Designing a minibinder against lipid-transfer protein cw18

The target is non-specific lipid-transfer protein cw18 from the plant Phtheirospermum japonicum.

Target sequence: MTRVSAISCFETITTLMPCQLFLLGMGNSVTVPCCQGAESLSQLVSSHRDELKATCQCIKQAAAAMGVDAARAKQIPHLCNVSVPVPIDPNVNCDRFEIK

Starting binder, 94 residues: HVSHKELLELAAKEVRENADAIGVDINNPDAVQLAIQFFANGAVFLKDVPEKDLKKEFMRQLDFLAERYGFNFTDDHRETAFEIFEKVRKVAKQ

The site on the target is mostly helical. It mixes nonpolar side chains, including Phe10, Ile13, Met17, Pro18 and Met66, with polar ones such as Glu11, Thr14, Thr15 and Gln20. Three helices of the binder face it. All structures and outcomes here are computed, with the effect of each change inferred from a modelled interface and never measured. Each step alters the best design so far, called the parent, and is compared with it.

1. What does Gln33Tyr, in the binder's second helix, do? Prediction: The change is computed to be about neutral, and the parent stays. Gln33 only grazes the target's Leu21, whereas the tyrosine rests against it. A ring is a reasonable partner for leucine, but this added contact brings no clear benefit.

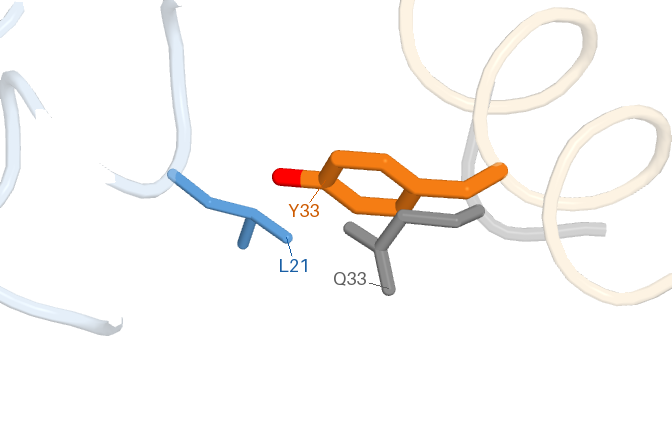
Gln33Tyr beside the target's Leu21, with the old side chain in gray, the new one in orange and the target residue in blue. Here and below, any dashes link polar atoms that lie close in one sampled model; only those that persist from model to model count as bonds in the text.

2. How does Arg68Leu, in the third helix, fare? Prediction: It is expected to hurt and is not kept. Arg68 lies against the target's Thr15, while leucine touches both Thr14 and Thr15. The binder's Leu34 and Phe64 pick up the target's Pro18 and Thr15, respectively, but its His4 loses the target's Met66. A long side chain with a polar tip may suit this threonine-rich surface better than a purely nonpolar one.

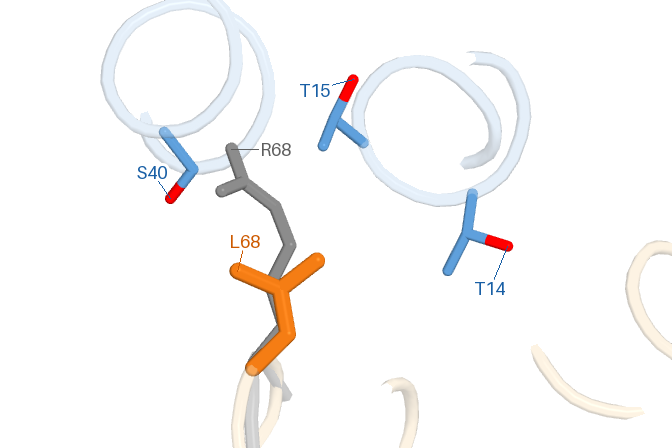
Arg68Leu near the target's Thr14, Thr15 and Ser40, with the old binder laid onto the new pose.

3. What follows from pairing His4Leu in the first helix with Asn41Leu in the second? Prediction: The variant is a far poorer predicted binder and is dropped. Position 4 stays against the target's Met66. Position 41 trades a hydrogen bond to the target's Gln20 for nonpolar contact with Met17 and Met66, and the binder's Glu57 reaches the target's Ile7. The lost bond is a plausible cost, although the two changes cannot be separated here.

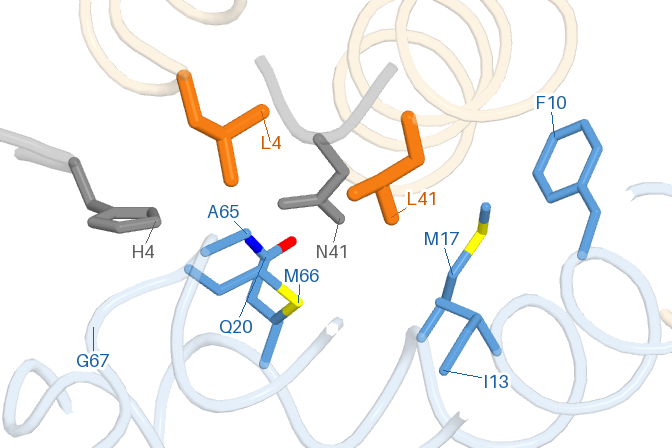
His4Leu and Asn41Leu among target residues including Met17, Gln20 and Met66.

4. How does the design respond to Phe64Arg in the third helix? Prediction: This is computed to be strongly unfavorable, so Phe64 stays. In the parent, the ring lies across the target's Glu11 and Thr14. Arginine could in principle pair with that glutamate, but the variant cannot be placed reliably on the target. The likely lesson is that this spot needs a broad nonpolar face more than a complementary charge.

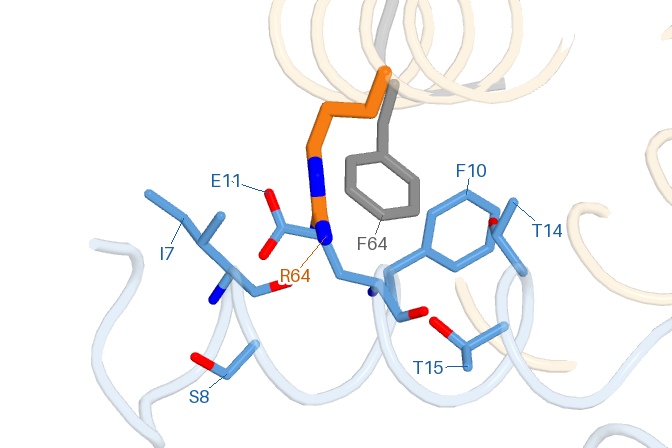
Phe64Arg laid onto the parent's pose, near the target's Phe10, Glu11 and Thr14.

5. What happens when Gly42Leu adds a side chain to the second helix? Prediction: The change is expected to hurt, and glycine is retained. Gly42 brushes the target's Phe10, and leucine makes only a glancing contact with Ile13. Around it, the binder's Phe38 loses the target's Phe10, while the binder's Asn41, Phe45 and Arg60 gain the target's Met66, Gln61 and Phe10, respectively. The extra bulk seems to rearrange its neighbors while contributing little itself.

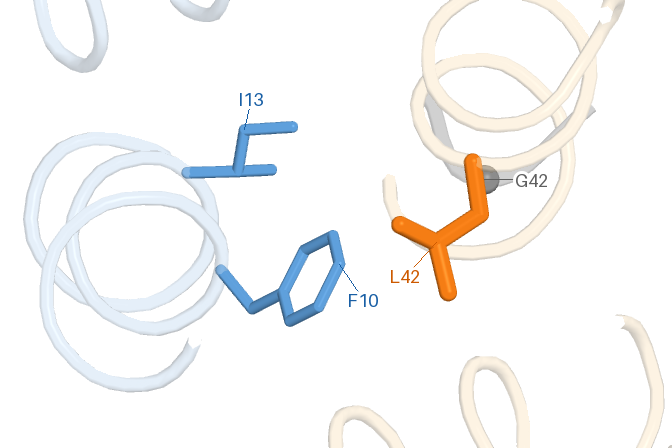
Gly42Leu with the target's Phe10 and Ile13.

6. What is the effect of Phe45Asn, also in the second helix? Prediction: The result is a poorer predicted binder, which is set aside. Phe45 covers the target's Cys9, Phe10 and Ile13. Asparagine keeps only Ile13 of these and adds a hydrogen bond to the target's Gln61. The third helix also gains contacts with the target's Phe10, Thr14 and Met17, but these additions apparently do not replace a large ring on a nonpolar patch.

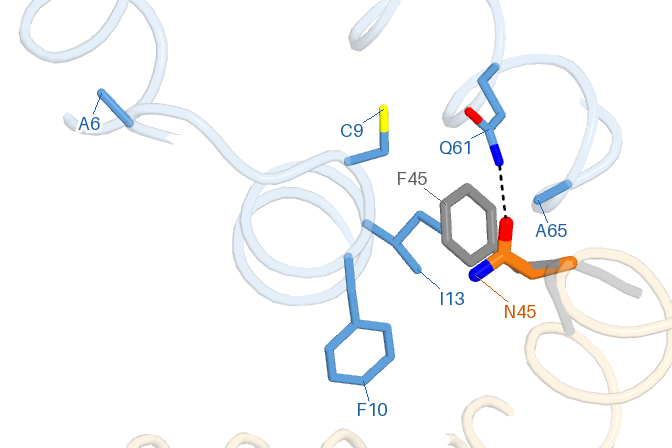
Phe45Asn with target residues including Cys9, Phe10, Ile13 and Gln61.

7. How do Leu34Phe in the second helix and Phe64His in the third fare together? Prediction: They are expected to hurt badly, and neither is kept. In the parent, Leu34 meets the target's Met17, and Phe64 meets its Glu11 and Thr14. The variant's modelled placement is too uncertain to yield contacts. Losing Phe64 would fit step 4, but the larger residue at 34 may share the blame.

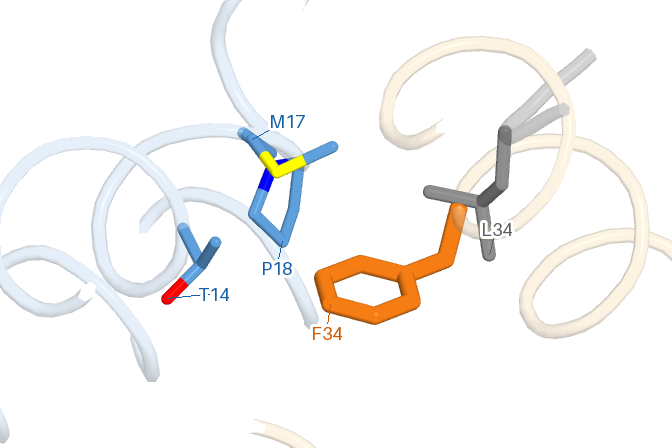
Leu34Phe with the target's Thr14, Met17 and Pro18.

8. What does Asn41His do on its own? Prediction: It is computed to be unfavorable, leaving the parent in place. Histidine settles against the target's Ile13, Met17 and Met66 but gives up asparagine's hydrogen bond to Gln20. The binder's Gln37 loses its bond to that same glutamine. As in step 3, extra packing appears to be a poor trade for this polar contact.

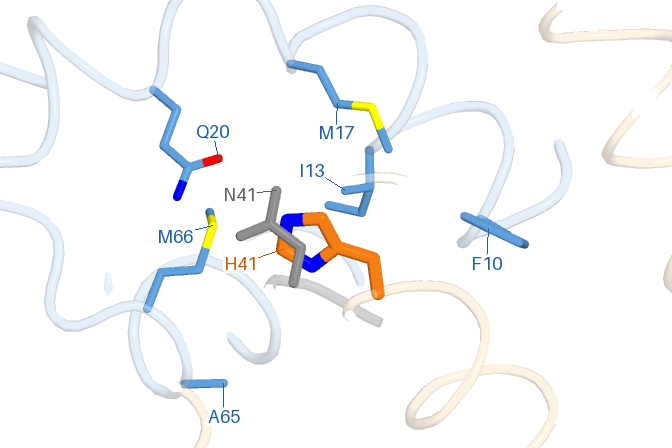
Asn41His among target residues including Ile13, Met17, Gln20 and Met66.

9. What comes of Lys5Arg in the first helix together with Lys47Gly in a loop? Prediction: This design is a better predicted binder and becomes the parent. Neither lysine has a lasting contact with the target, and Gly47 has none either, but Arg5 lies against the target's Met26. That contact may extend the interface usefully. Glycine could also help by letting the loop bend differently, so neither change can take sole credit.

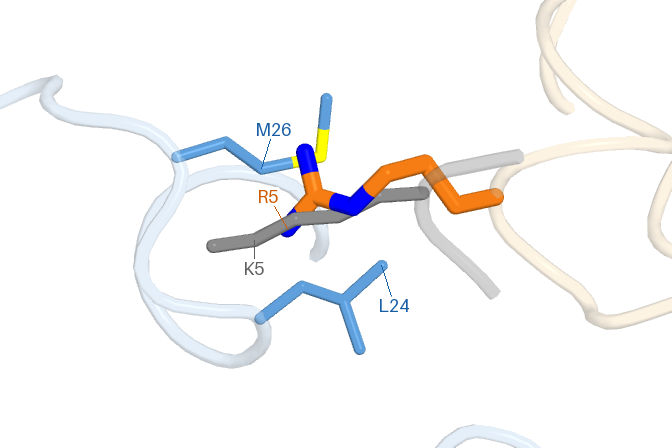
Lys5Arg with the target's Leu24 and Met26.

10. How does Tyr69Leu, in the third helix, compare with this parent? Prediction: It is computed to be highly unfavorable and is discarded. Tyr69 hydrogen-bonds to the target's backbone at Thr14 and Thr15 while resting on Pro18. With leucine, no dependable arrangement of the complex emerges. Leucine has neither the hydroxyl nor the ring, which suggests that tyrosine's contacts help hold the binder in position.

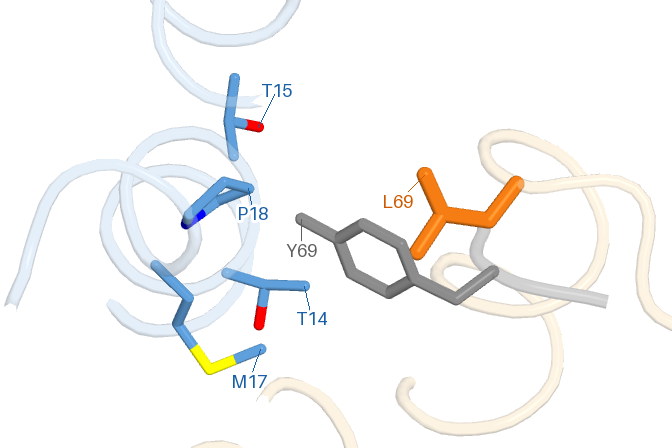
Tyr69Leu with the target's Thr14, Thr15, Met17 and Pro18.

11. What if His4Trp and Leu34Ile are made together? Prediction: The pair is expected to hurt and is not carried forward. In this parent, His4 touches the target's Met66 and hydrogen-bonds to Gln20. Tryptophan loses the bond but spreads over Gln20, Leu24 and Met66. Ile34 keeps leucine's contact with the target's Met17, while the binder's Gln37 stops packing against that methionine. Either tryptophan's bulk or isoleucine's branching near the helix backbone could be responsible.

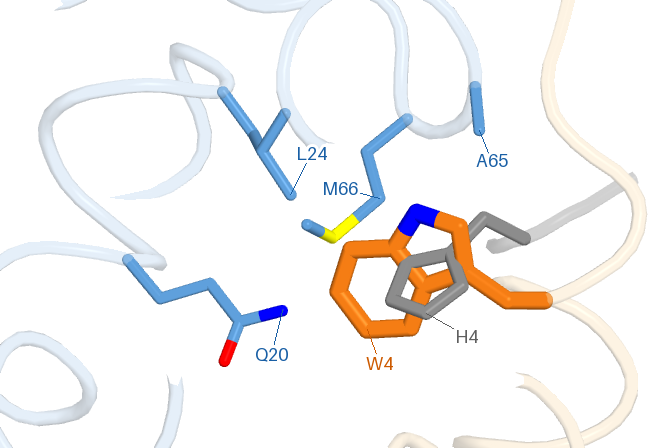
His4Trp with the target's Gln20, Leu24, Ala65 and Met66.

12. What does Tyr69His do? Prediction: It gives a much poorer predicted binder, so tyrosine stays. Histidine preserves the contact with the target's Pro18 and the backbone bond at Thr14, but not the one at Thr15. The binder's Arg68 also comes off Thr15, while its Leu34 gains Pro18. The shorter ring probably cannot reproduce the reach and geometry of tyrosine's hydroxyl.

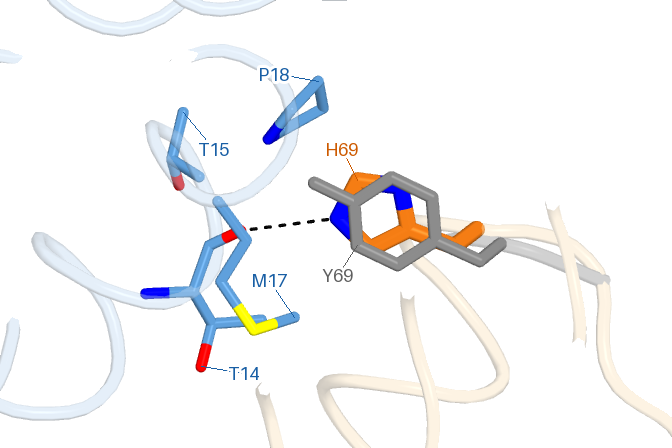
Tyr69His with the target's Thr14, Thr15, Met17 and Pro18.

13. How does Arg68Leu fare now that the parent carries Arg5 and Gly47? Prediction: Here it is expected to hurt greatly, and it is again dropped. In this parent, Arg68 both touches the target's Thr15 and hydrogen-bonds to Ser40. Leucine makes the same packing gains as in step 2 but cannot form that bond. The binder's Asn41 also loses its bond to the target's Gln20, and the binder's Phe45 leaves the target's Met66. These losses may explain the heavier penalty.

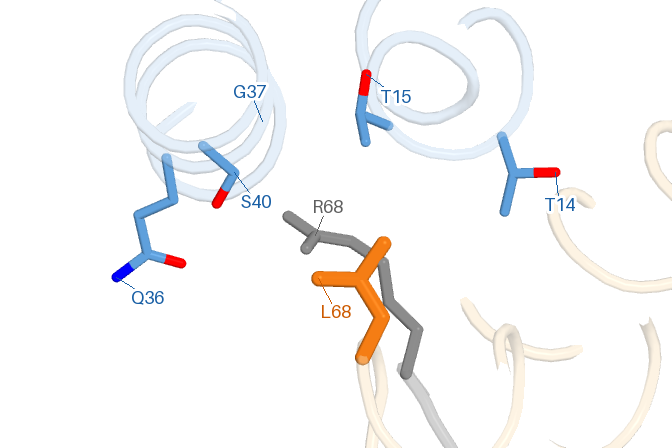
Arg68Leu with target residues including Thr14, Thr15 and Ser40.

14. What is the outcome of Leu34Met? Prediction: The variant is about as good a predicted binder as the parent, which is retained. Methionine keeps leucine's contact with the target's Met17 and extends to Pro18. The position seems to accept a flexible nonpolar substitute without rewarding the extra reach.

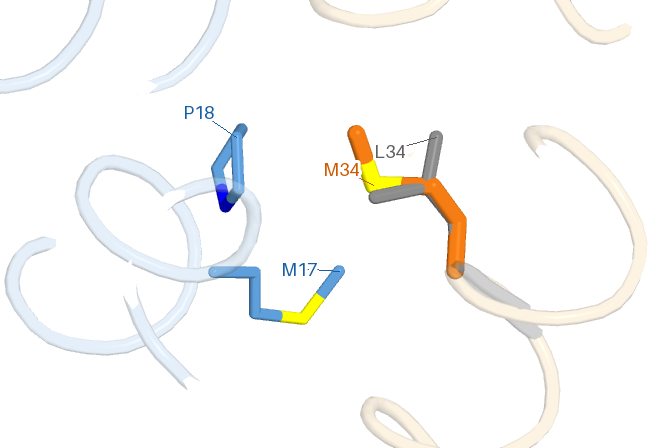
Leu34Met with the target's Met17 and Pro18.

15. How does Gln37Ile, in the second helix, affect the design? Prediction: The change is computed to be unfavorable and is not adopted. Gln37 lies against the target's Met17 and Gln20, forming hydrogen bonds to the Met17 backbone and to Gln20. Isoleucine touches the same residues but makes neither bond. Since the packing survives, the lost bonds are the likeliest cause.

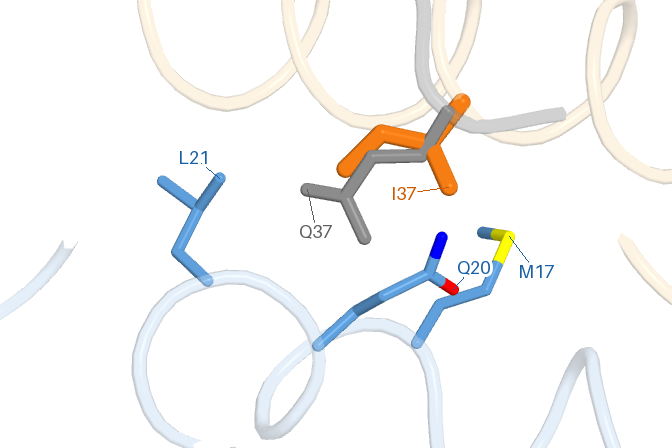
Gln37Ile with the target's Met17, Gln20 and Leu21.

16. What happens with His4Phe? Prediction: It is expected to help, and the variant becomes the parent. Phenylalanine gives up histidine's hydrogen bond to the target's Gln20, keeps Met66 and adds Leu24. The gain comes even though the binder's Gln37 and Phe38 stop packing against the target's Gln20 and Met17, respectively. A nonpolar ring plausibly suits the leucine and methionine here. Tryptophan also reaches both in step 11, so its greater size or its companion change may account for the difference.

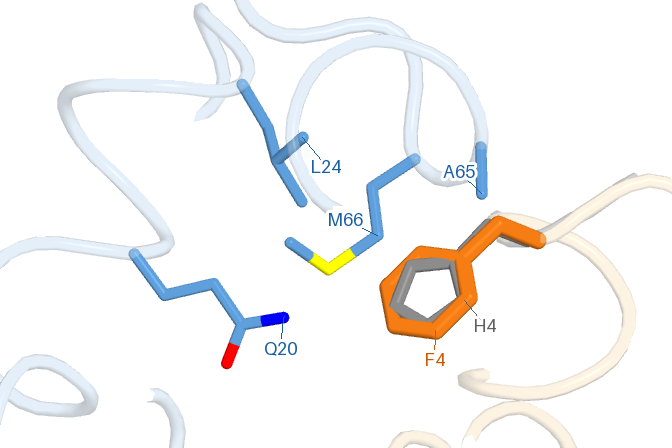
His4Phe with the target's Gln20, Leu24, Ala65 and Met66.

17. What does Phe45Asp do to this parent? Prediction: It yields a poorer predicted binder, and Phe45 is kept. The ring now sits on the target's Ala62 and Met66, whereas aspartate only skims Phe10 and Ile13. The target's Phe10 loses the binder's Asn41 and Leu46 but gains its Phe64. Asn41 also picks up the target's Met66, and the binder's Arg68 leaves the target's Thr15. As in step 6, a small polar side chain seems ill matched to this nonpolar surface.

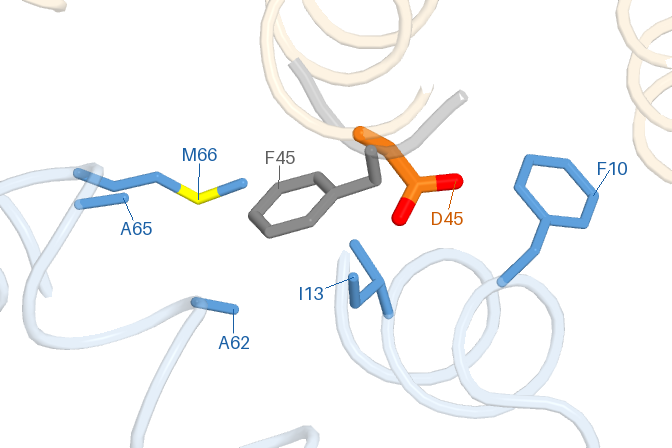
Phe45Asp with target residues including Phe10, Ile13, Ala62 and Met66.

The best design overall is the one from step 16, carrying His4Phe, Lys5Arg and Lys47Gly. It is a far better predicted binder than the starting design, and its interface is modelled with confidence.

Final sequence: HVSFRELLELAAKEVRENADAIGVDINNPDAVQLAIQFFANGAVFLGDVPEKDLKKEFMRQLDFLAERYGFNFTDDHRETAFEIFEKVRKVAKQ

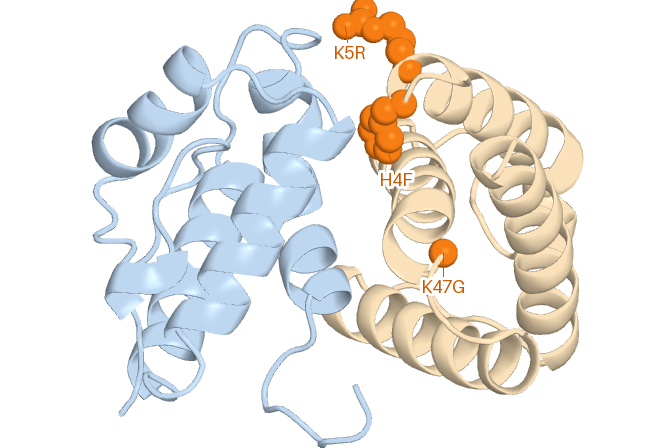
The whole final complex, with the target in pale blue, the binder in pale orange and the side chains that differ from the start as orange spheres.

What the predictions favor against this target is a set of well-placed hydrogen bonds flanked by aromatic packing. The binder's third helix appears least tolerant of change. It calls for tyrosine at 69 to bond to the target's backbone at Thr14 and Thr15, phenylalanine at 64 to cover Glu11 and Thr14, and arginine at 68 to reach Thr15 and Ser40.

In the second helix, the predictions favor the amides Gln37 and Asn41 as partners for the target's Gln20, glycine at 42, and a large nonpolar ring at 45. There is some freedom at 33, where glutamine and tyrosine fare alike, and at 34, where leucine and methionine do. In the first helix, phenylalanine at 4 is preferred against the target's Leu24 and Met66. Arginine at 5, beside the target's Met26, is supported only in combination with the binder's Gly47.

The changes to avoid, by these predictions, are trading the hydrogen bonds at 37, 41, 68 or 69 for packing alone, placing polar or charged side chains at 45 or 64, and crowding position 42. Touching more of the target does not by itself make a better predicted binder.